User: This nanobody covers a mostly helical patch of charged and hydrophobic side chains on a YozE family protein from Bacillota.

Target: MKFIIWLKHIKEINRPVGDLAYDILRDRNFPNSNNYADMSSYLERKLDRNQFKMFEKLYELYKSDIN

Starting binder: QVQLVESGGGSVQAGGSLRLSCAASGNTSSIYAMGWFRQAPGKEREGVAALRWYTGRTYYADSVKGRFTVSLDNAKNTVYLQMNSLKPEDTALYYCAASTKVFYSGYLRPGSYDYWGQGTQVTVSA

In silico complex, binder last:
């Protein structure tokens, strides 16, 4: 399962993780490769330090969940 | 396209209250965020308050926290700015703005927004 598809299942989880999920799902420029390096590089340019830590935690949950 | 129409500006004495309204029309389903900005003579336009359209999370400049409240009426596609305990330094031309682009952060930055209202004057006398 791709990260972006997985986000559709969890976007109703409470904030602030929910805010980040909604942003990614609405971002037409978000990488479509499902490649962590592409996604993390893109978001590193967009997110502040705290938001990026939220992304990292969210991605670890995704990896754990799809196993 | 999104169109924004502001109302509610005026003159009030210090300590008073005003409520600004911003009615959005057109392709409102494309709105990501809306905000209120102000510009006093000789100053740069600055962010006052903003909200995320779909999640409702709000953002405030430190200078207005506890005094101003931004809110959304989804049924009317209208954003409000309730301004209480007004001070002479709140005197400015107030603008409503909307963005249809995702920008993740910078909710109080004018450059994040692509649609703007005409502005409504708020004057607070000592």
């Amino acid at each position: 399962m791709k990260f972006i598809i997985w986000l559709k299942h969890i976007k109703e989880i409470n904030r602030p993780v929910g805010d980040l999920a909604y942003d990614i799902l609405r971002d037409r420029n978000f990488p479509n490769s499902n490649n962590y390096a592409d996604m993390s590089s893109y978001l590193e340019r967009k997110l502040d330090r705290n938001q990026f830590k939220m992304f990292e935690k969210l991605y670890e949950l995704y990896k754990s969940d799809i196993n | 396209q999104v169109q924004l129409v502001e109302s509610g500006g005026g003159s009030v004495q210090a300590g008073g209250s005003l409520r600004l309204s911003c009615a959005a029309s057109g392709n409102t389903s494309s709105i990501y965020a809306m905000g209120w900005f102000r510009q006093a003579p000789g100053k740069e336009r600055e962010g006052v308050a903003a909200l995320r359209w779909y999640t409702g999370r709000t953002y405030y400049a430190d200078s207005v926290k506890g005094r101003f409240t931004v809110s959304l009426d989804n049924a009317k596609n209208t954003v409000y700015l309730q301004m209480n305990s007004l001070k002479p330094e709140d005197t400015a031309l107030y603008y409503c703005a909307a963005s249809t682009k995702v920008f993740y952060s910078g909710y109080l930055r004018p450059g994040s927004y692509d649609y703007w209202g005409q502005g409504t004057q708020v004057t607070v006398s000592a």

How do they meet?

Reply: The binder's CDR1 and CDR2 loops face target D19, Y22, D23 and R26, while CDR3 extends toward target L20, I24, L43 and L47. Numbering is sequential along each chain. All structures and effects here are computed, not measured. Each trial is compared with the template, the best design so far.

User: What does V102L do in CDR3?

Reply: It is predicted to be strongly deleterious. Binder V102 rests against target D23, R26 and D27, and with leucine no reliable binding pose emerges. The longer side chain may not fit.

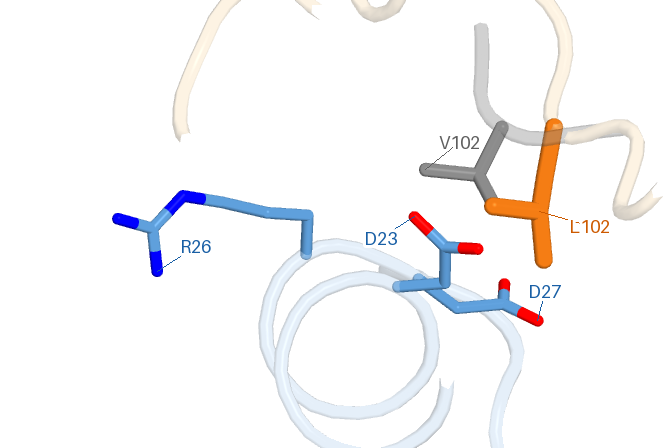
V102L with target D23, R26 and D27, showing the old side chain in gray, the new in orange and target residues in blue. Dashes in these pictures mark polar contacts in a single prediction; a bond that most other predictions lack is treated as absent in the text.

User: And V102T?

Reply: This substitution is also predicted to be strongly deleterious, leaving the binder's placement uncertain. Threonine has nearly valine's shape but trades a methyl for a hydroxyl, suggesting that nonpolar character matters here.

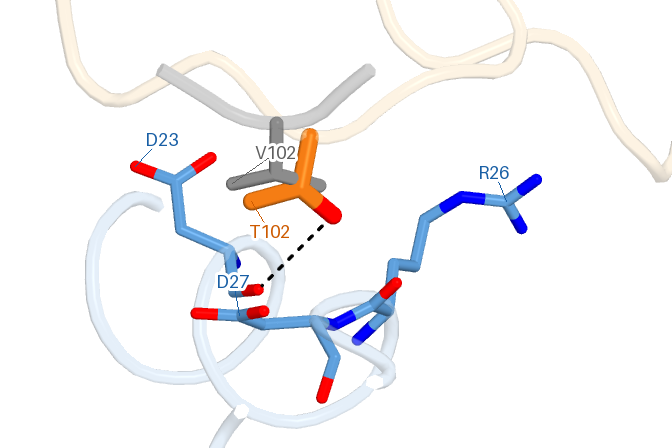
V102T beside target D23, R26 and D27.

User: What about Y54W/V102R?

Reply: The pair is predicted to be highly deleterious. In the template, CDR2 residue Y54 leans on target R26, as binder V102 does. With both enlarged, no convincing complex forms, and this trial cannot separate their effects.

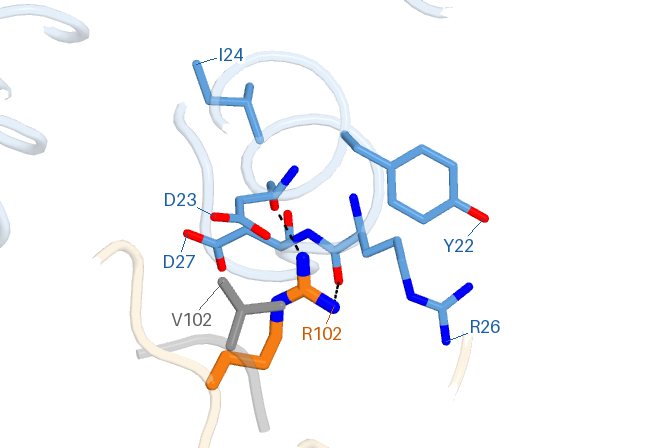
V102R with target Y22, D23, I24, R26 and D27.

User: And V102R alone?

Reply: A strongly deleterious effect is predicted again, with no dependable pose, so Y54W is not needed for the loss. Although target D23 and D27 are acidic, arginine is probably too bulky for valine's place.

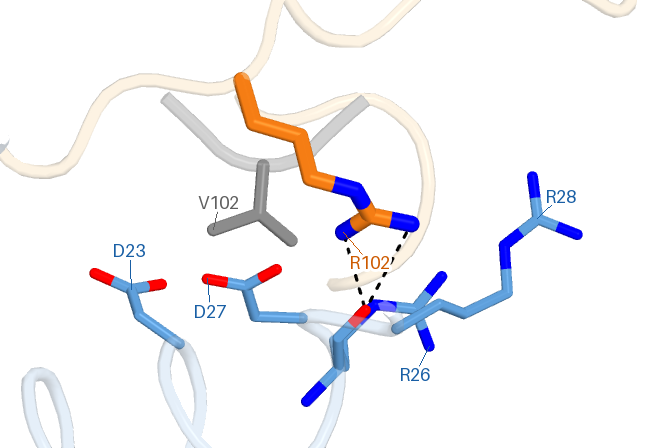
V102R near target D23, R26, D27 and R28.

User: What happens with Y54R?

Reply: It is predicted to be beneficial and enters the template. Where tyrosine lay against target R26, arginine forms a salt bridge with target E12, hydrogen-bonds to the K11 backbone and rests on Y22. Binder T55 loses its hold on target D19 and Y22, but binder T100 and S105 gain hydrogen bonds to target R26 and K46, respectively. The new polar contacts plausibly outweigh the losses.

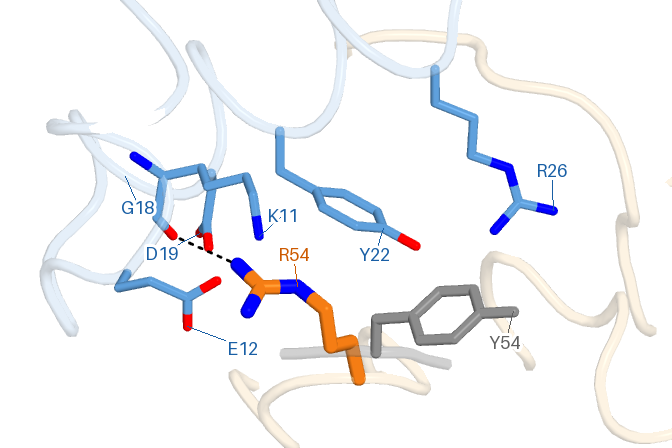
Y54R among target K11, E12, D19, Y22 and R26.

User: How does S30R fare in CDR1?

Reply: It is predicted to be neutral, so the template keeps serine. Either residue hydrogen-bonds to target R26 through its own backbone, which may be why the side chain matters little.

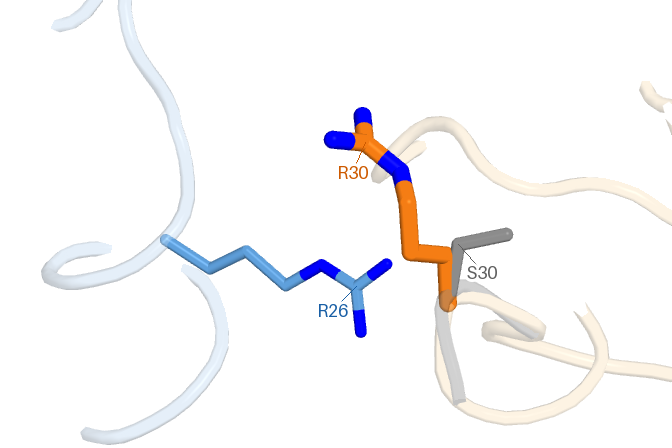
S30R next to target R26.

User: What about R54L/Y104N?

Reply: Together they are predicted to be strongly deleterious, and no trustworthy pose remains. Leucine cannot make binder R54's polar contacts. Asparagine is much smaller than CDR3's Y104, which nestles among target L20, D23, I24, D27, L43, K46 and L47. Either substitution could be responsible.

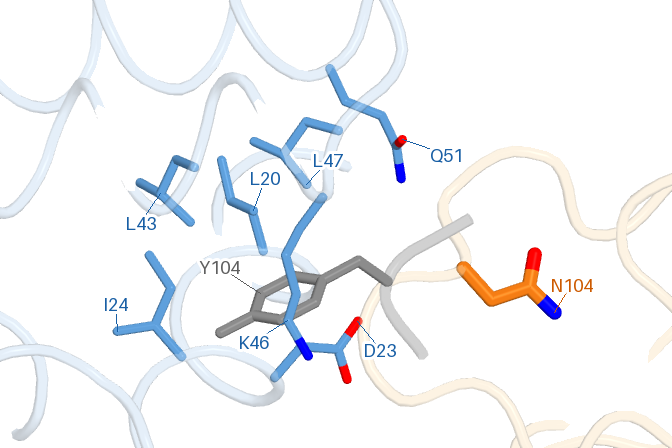
Y104N with target L20, D23, I24, L43, K46, L47 and Q51.

User: And R52N in CDR2?

Reply: The prediction is strongly deleterious. Binder R52 forms salt bridges with target D19 and D23, whereas the asparagine variant cannot be placed reliably. A short, uncharged amide presumably cannot hold both carboxylates.

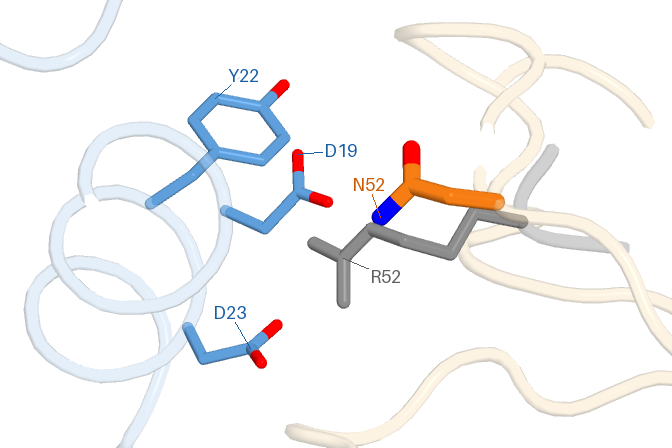
R52N facing target D19, Y22 and D23.

User: What does S30R/K101E do?

Reply: This pair is predicted to be beneficial, and both substitutions are carried forward. Binder R30 keeps the backbone hydrogen bond to target R26, though their positive charges sit close. CDR3 position 101 has no lasting target contact before or after, and binder R57 loses a hydrogen bond to the target R15 backbone. Since S30R alone is neutral, K101E seems to matter, by itself or with R30, but the contacts do not explain the gain.

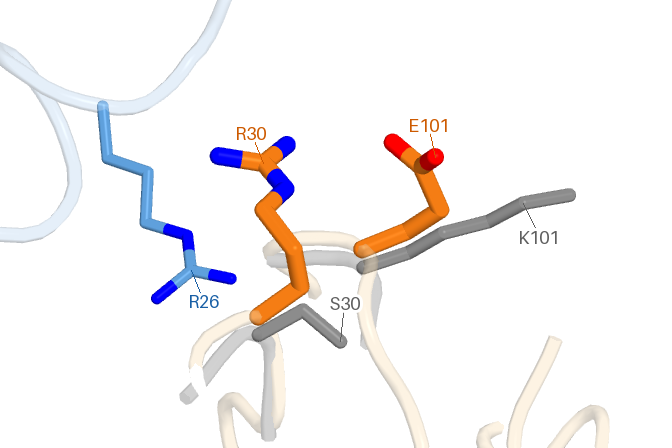
S30R/K101E with target R26.

User: How about R57T in CDR2?

Reply: It is predicted to be deleterious. Binder R57 lies along target R15 and pairs with D19, while threonine only grazes them. Losing that salt bridge is the likely cost, and R57 stays.

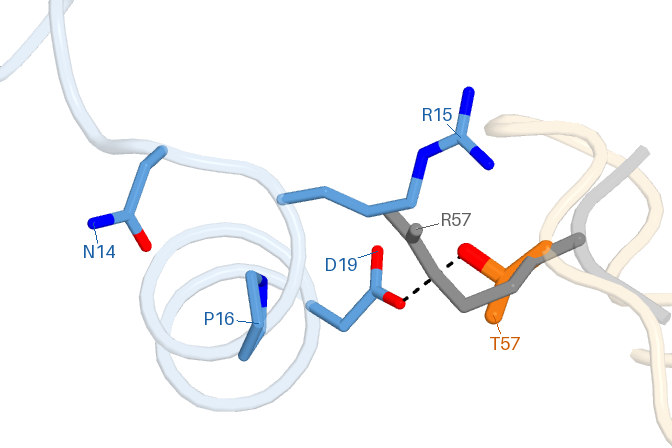
R57T near target N14, R15, P16 and D19.

User: And T55N in the same loop?

Reply: A beneficial effect is predicted, and N55 joins the template. Binder T55 now scarcely reaches target D19, whereas asparagine hydrogen-bonds to it. The amide extends farther than threonine's hydroxyl, which probably closes the gap.

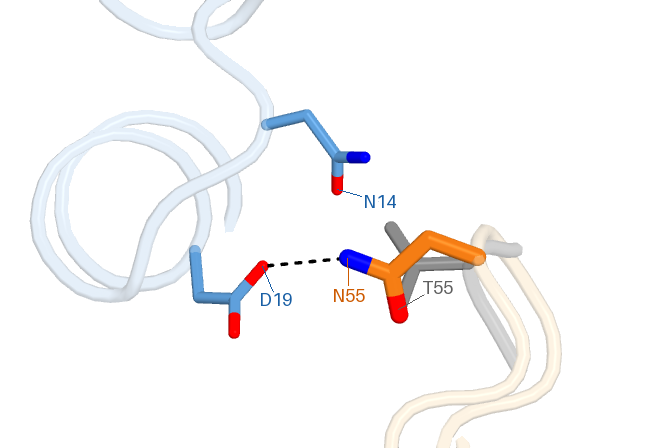
T55N beside target N14 and D19.

User: What does Y32P do in CDR1?

Reply: It is predicted to be strongly deleterious. Binder Y32 hydrogen-bonds to target D23 and sits against D23 and R26, but proline makes no persistent contact. Binder T100 and S105 also lose their hydrogen bonds, although V102 gains contact with target D27. Besides removing the ring and hydroxyl, proline may distort the loop.

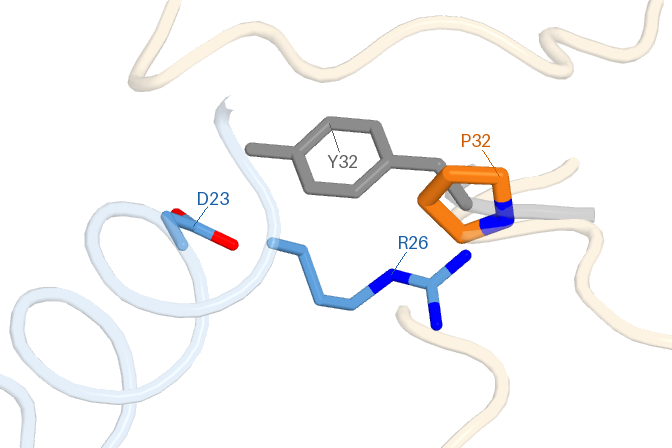
Y32P with target D23 and R26.

User: What about Y104I?

Reply: This trial is predicted to be highly deleterious, with no credible bound arrangement. Binder Y104 both covers the target's hydrophobic patch and hydrogen-bonds to target D27, while its backbone bonds to Q51. Isoleucine lacks the ring's reach and the hydroxyl, so hydrophobicity alone appears insufficient.

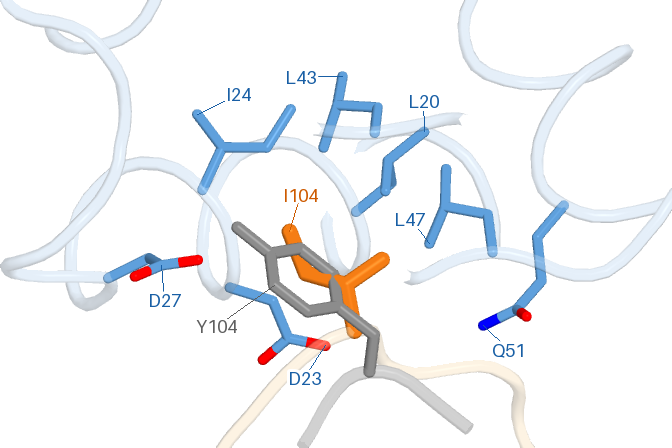
Y104I among target L20, D23, I24, D27, L43, L47 and Q51.

User: And R52Q?

Reply: Glutamine is predicted to be strongly deleterious here. It merely brushes target D23, giving up arginine's salt bridges to D19 and D23. Among other shifts, binder R54 leaves target K11 and E12 for D19. With R52N, this suggests that the position needs positive charge as well as length.

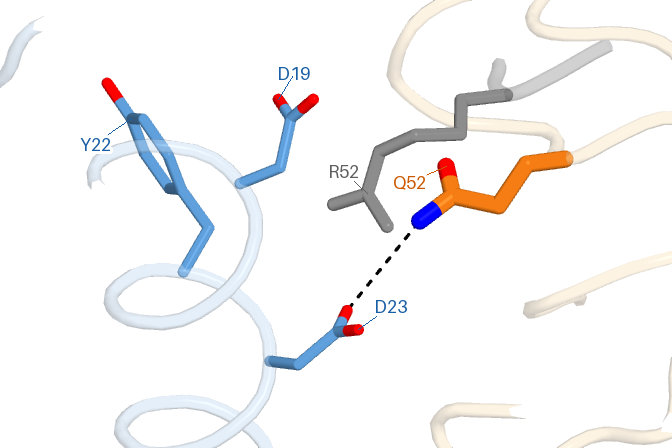
R52Q facing target D19, Y22 and D23.

User: How does R57K/S105R fare?

Reply: The combination is predicted to be strongly deleterious. Binder K57 keeps the charge but loses the salt bridge to target D19. In CDR3, R105 retains serine's hydrogen bond to the target K46 backbone and adds contact with L47 and D48. Binder R54 also loses its bond to target K11. The weakened CDR2 contacts may be the cause, but neither substitution is tested alone.

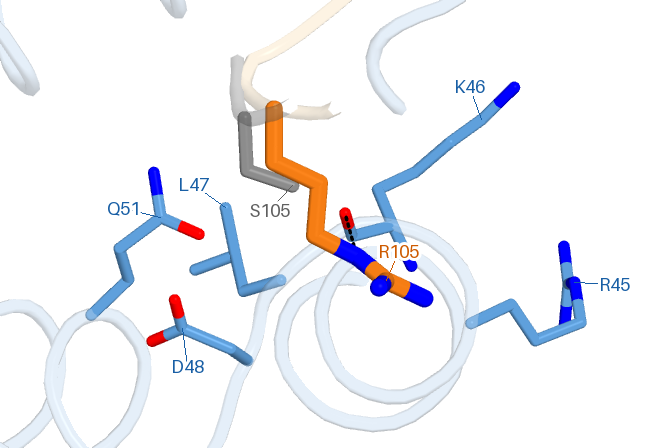
S105R with target R45, K46, L47, D48 and Q51.

User: What happens with Y107F in CDR3?

Reply: It is predicted to be beneficial and is kept. Binder Y107 only skims target D23, and phenylalanine has no stable target contact. Elsewhere, binder R54 switches its salt bridge from target E12 to D19, and binder R57 gains a hydrogen bond to target N14. Removing the hydroxyl may help indirectly, as the local contacts offer no explanation.

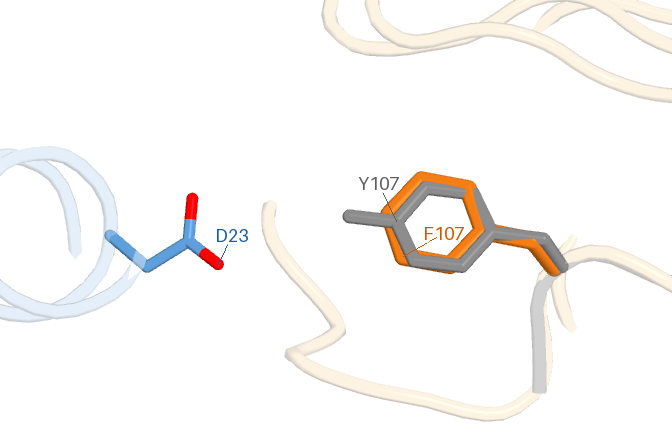
Y107F near target D23.

User: Which design is best overall?

Reply: The one carrying S30R/Y54R/T55N/K101E/Y107F. Together these substitutions are predicted to be strongly beneficial relative to the start, and the interface is modelled with confidence.

Final binder: QVQLVESGGGSVQAGGSLRLSCAASGNTSRIYAMGWFRQAPGKEREGVAALRWRNGRTYYADSVKGRFTVSLDNAKNTVYLQMNSLKPEDTALYYCAASTEVFYSGFLRPGSYDYWGQGTQVTVSA

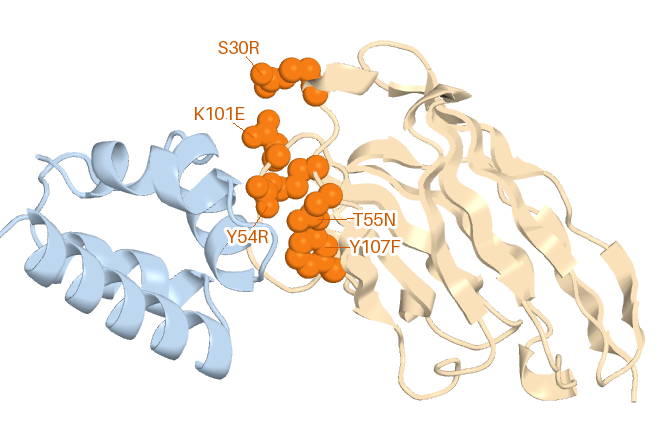
The whole final complex, with the target pale blue, the binder pale orange and side chains that differ from the start as orange spheres.

User: What does this target want from a binder?

Reply: The predictions favor positive charges and hydrogen-bond donors around target D19 and D23: arginines at binder positions 52, 54 and 57, asparagine at 55 and tyrosine at 32. In CDR3, they favor a small, nonpolar valine at 102 and a tyrosine at 104 that covers the hydrophobic patch while bonding to target D27. Binder E101, tested only with R30, and F107 are favored without lasting contacts of their own.

They disfavor larger or more polar residues at binder position 102, isoleucine at 104, proline at 32, and shorter, uncharged side chains at 52 or 57.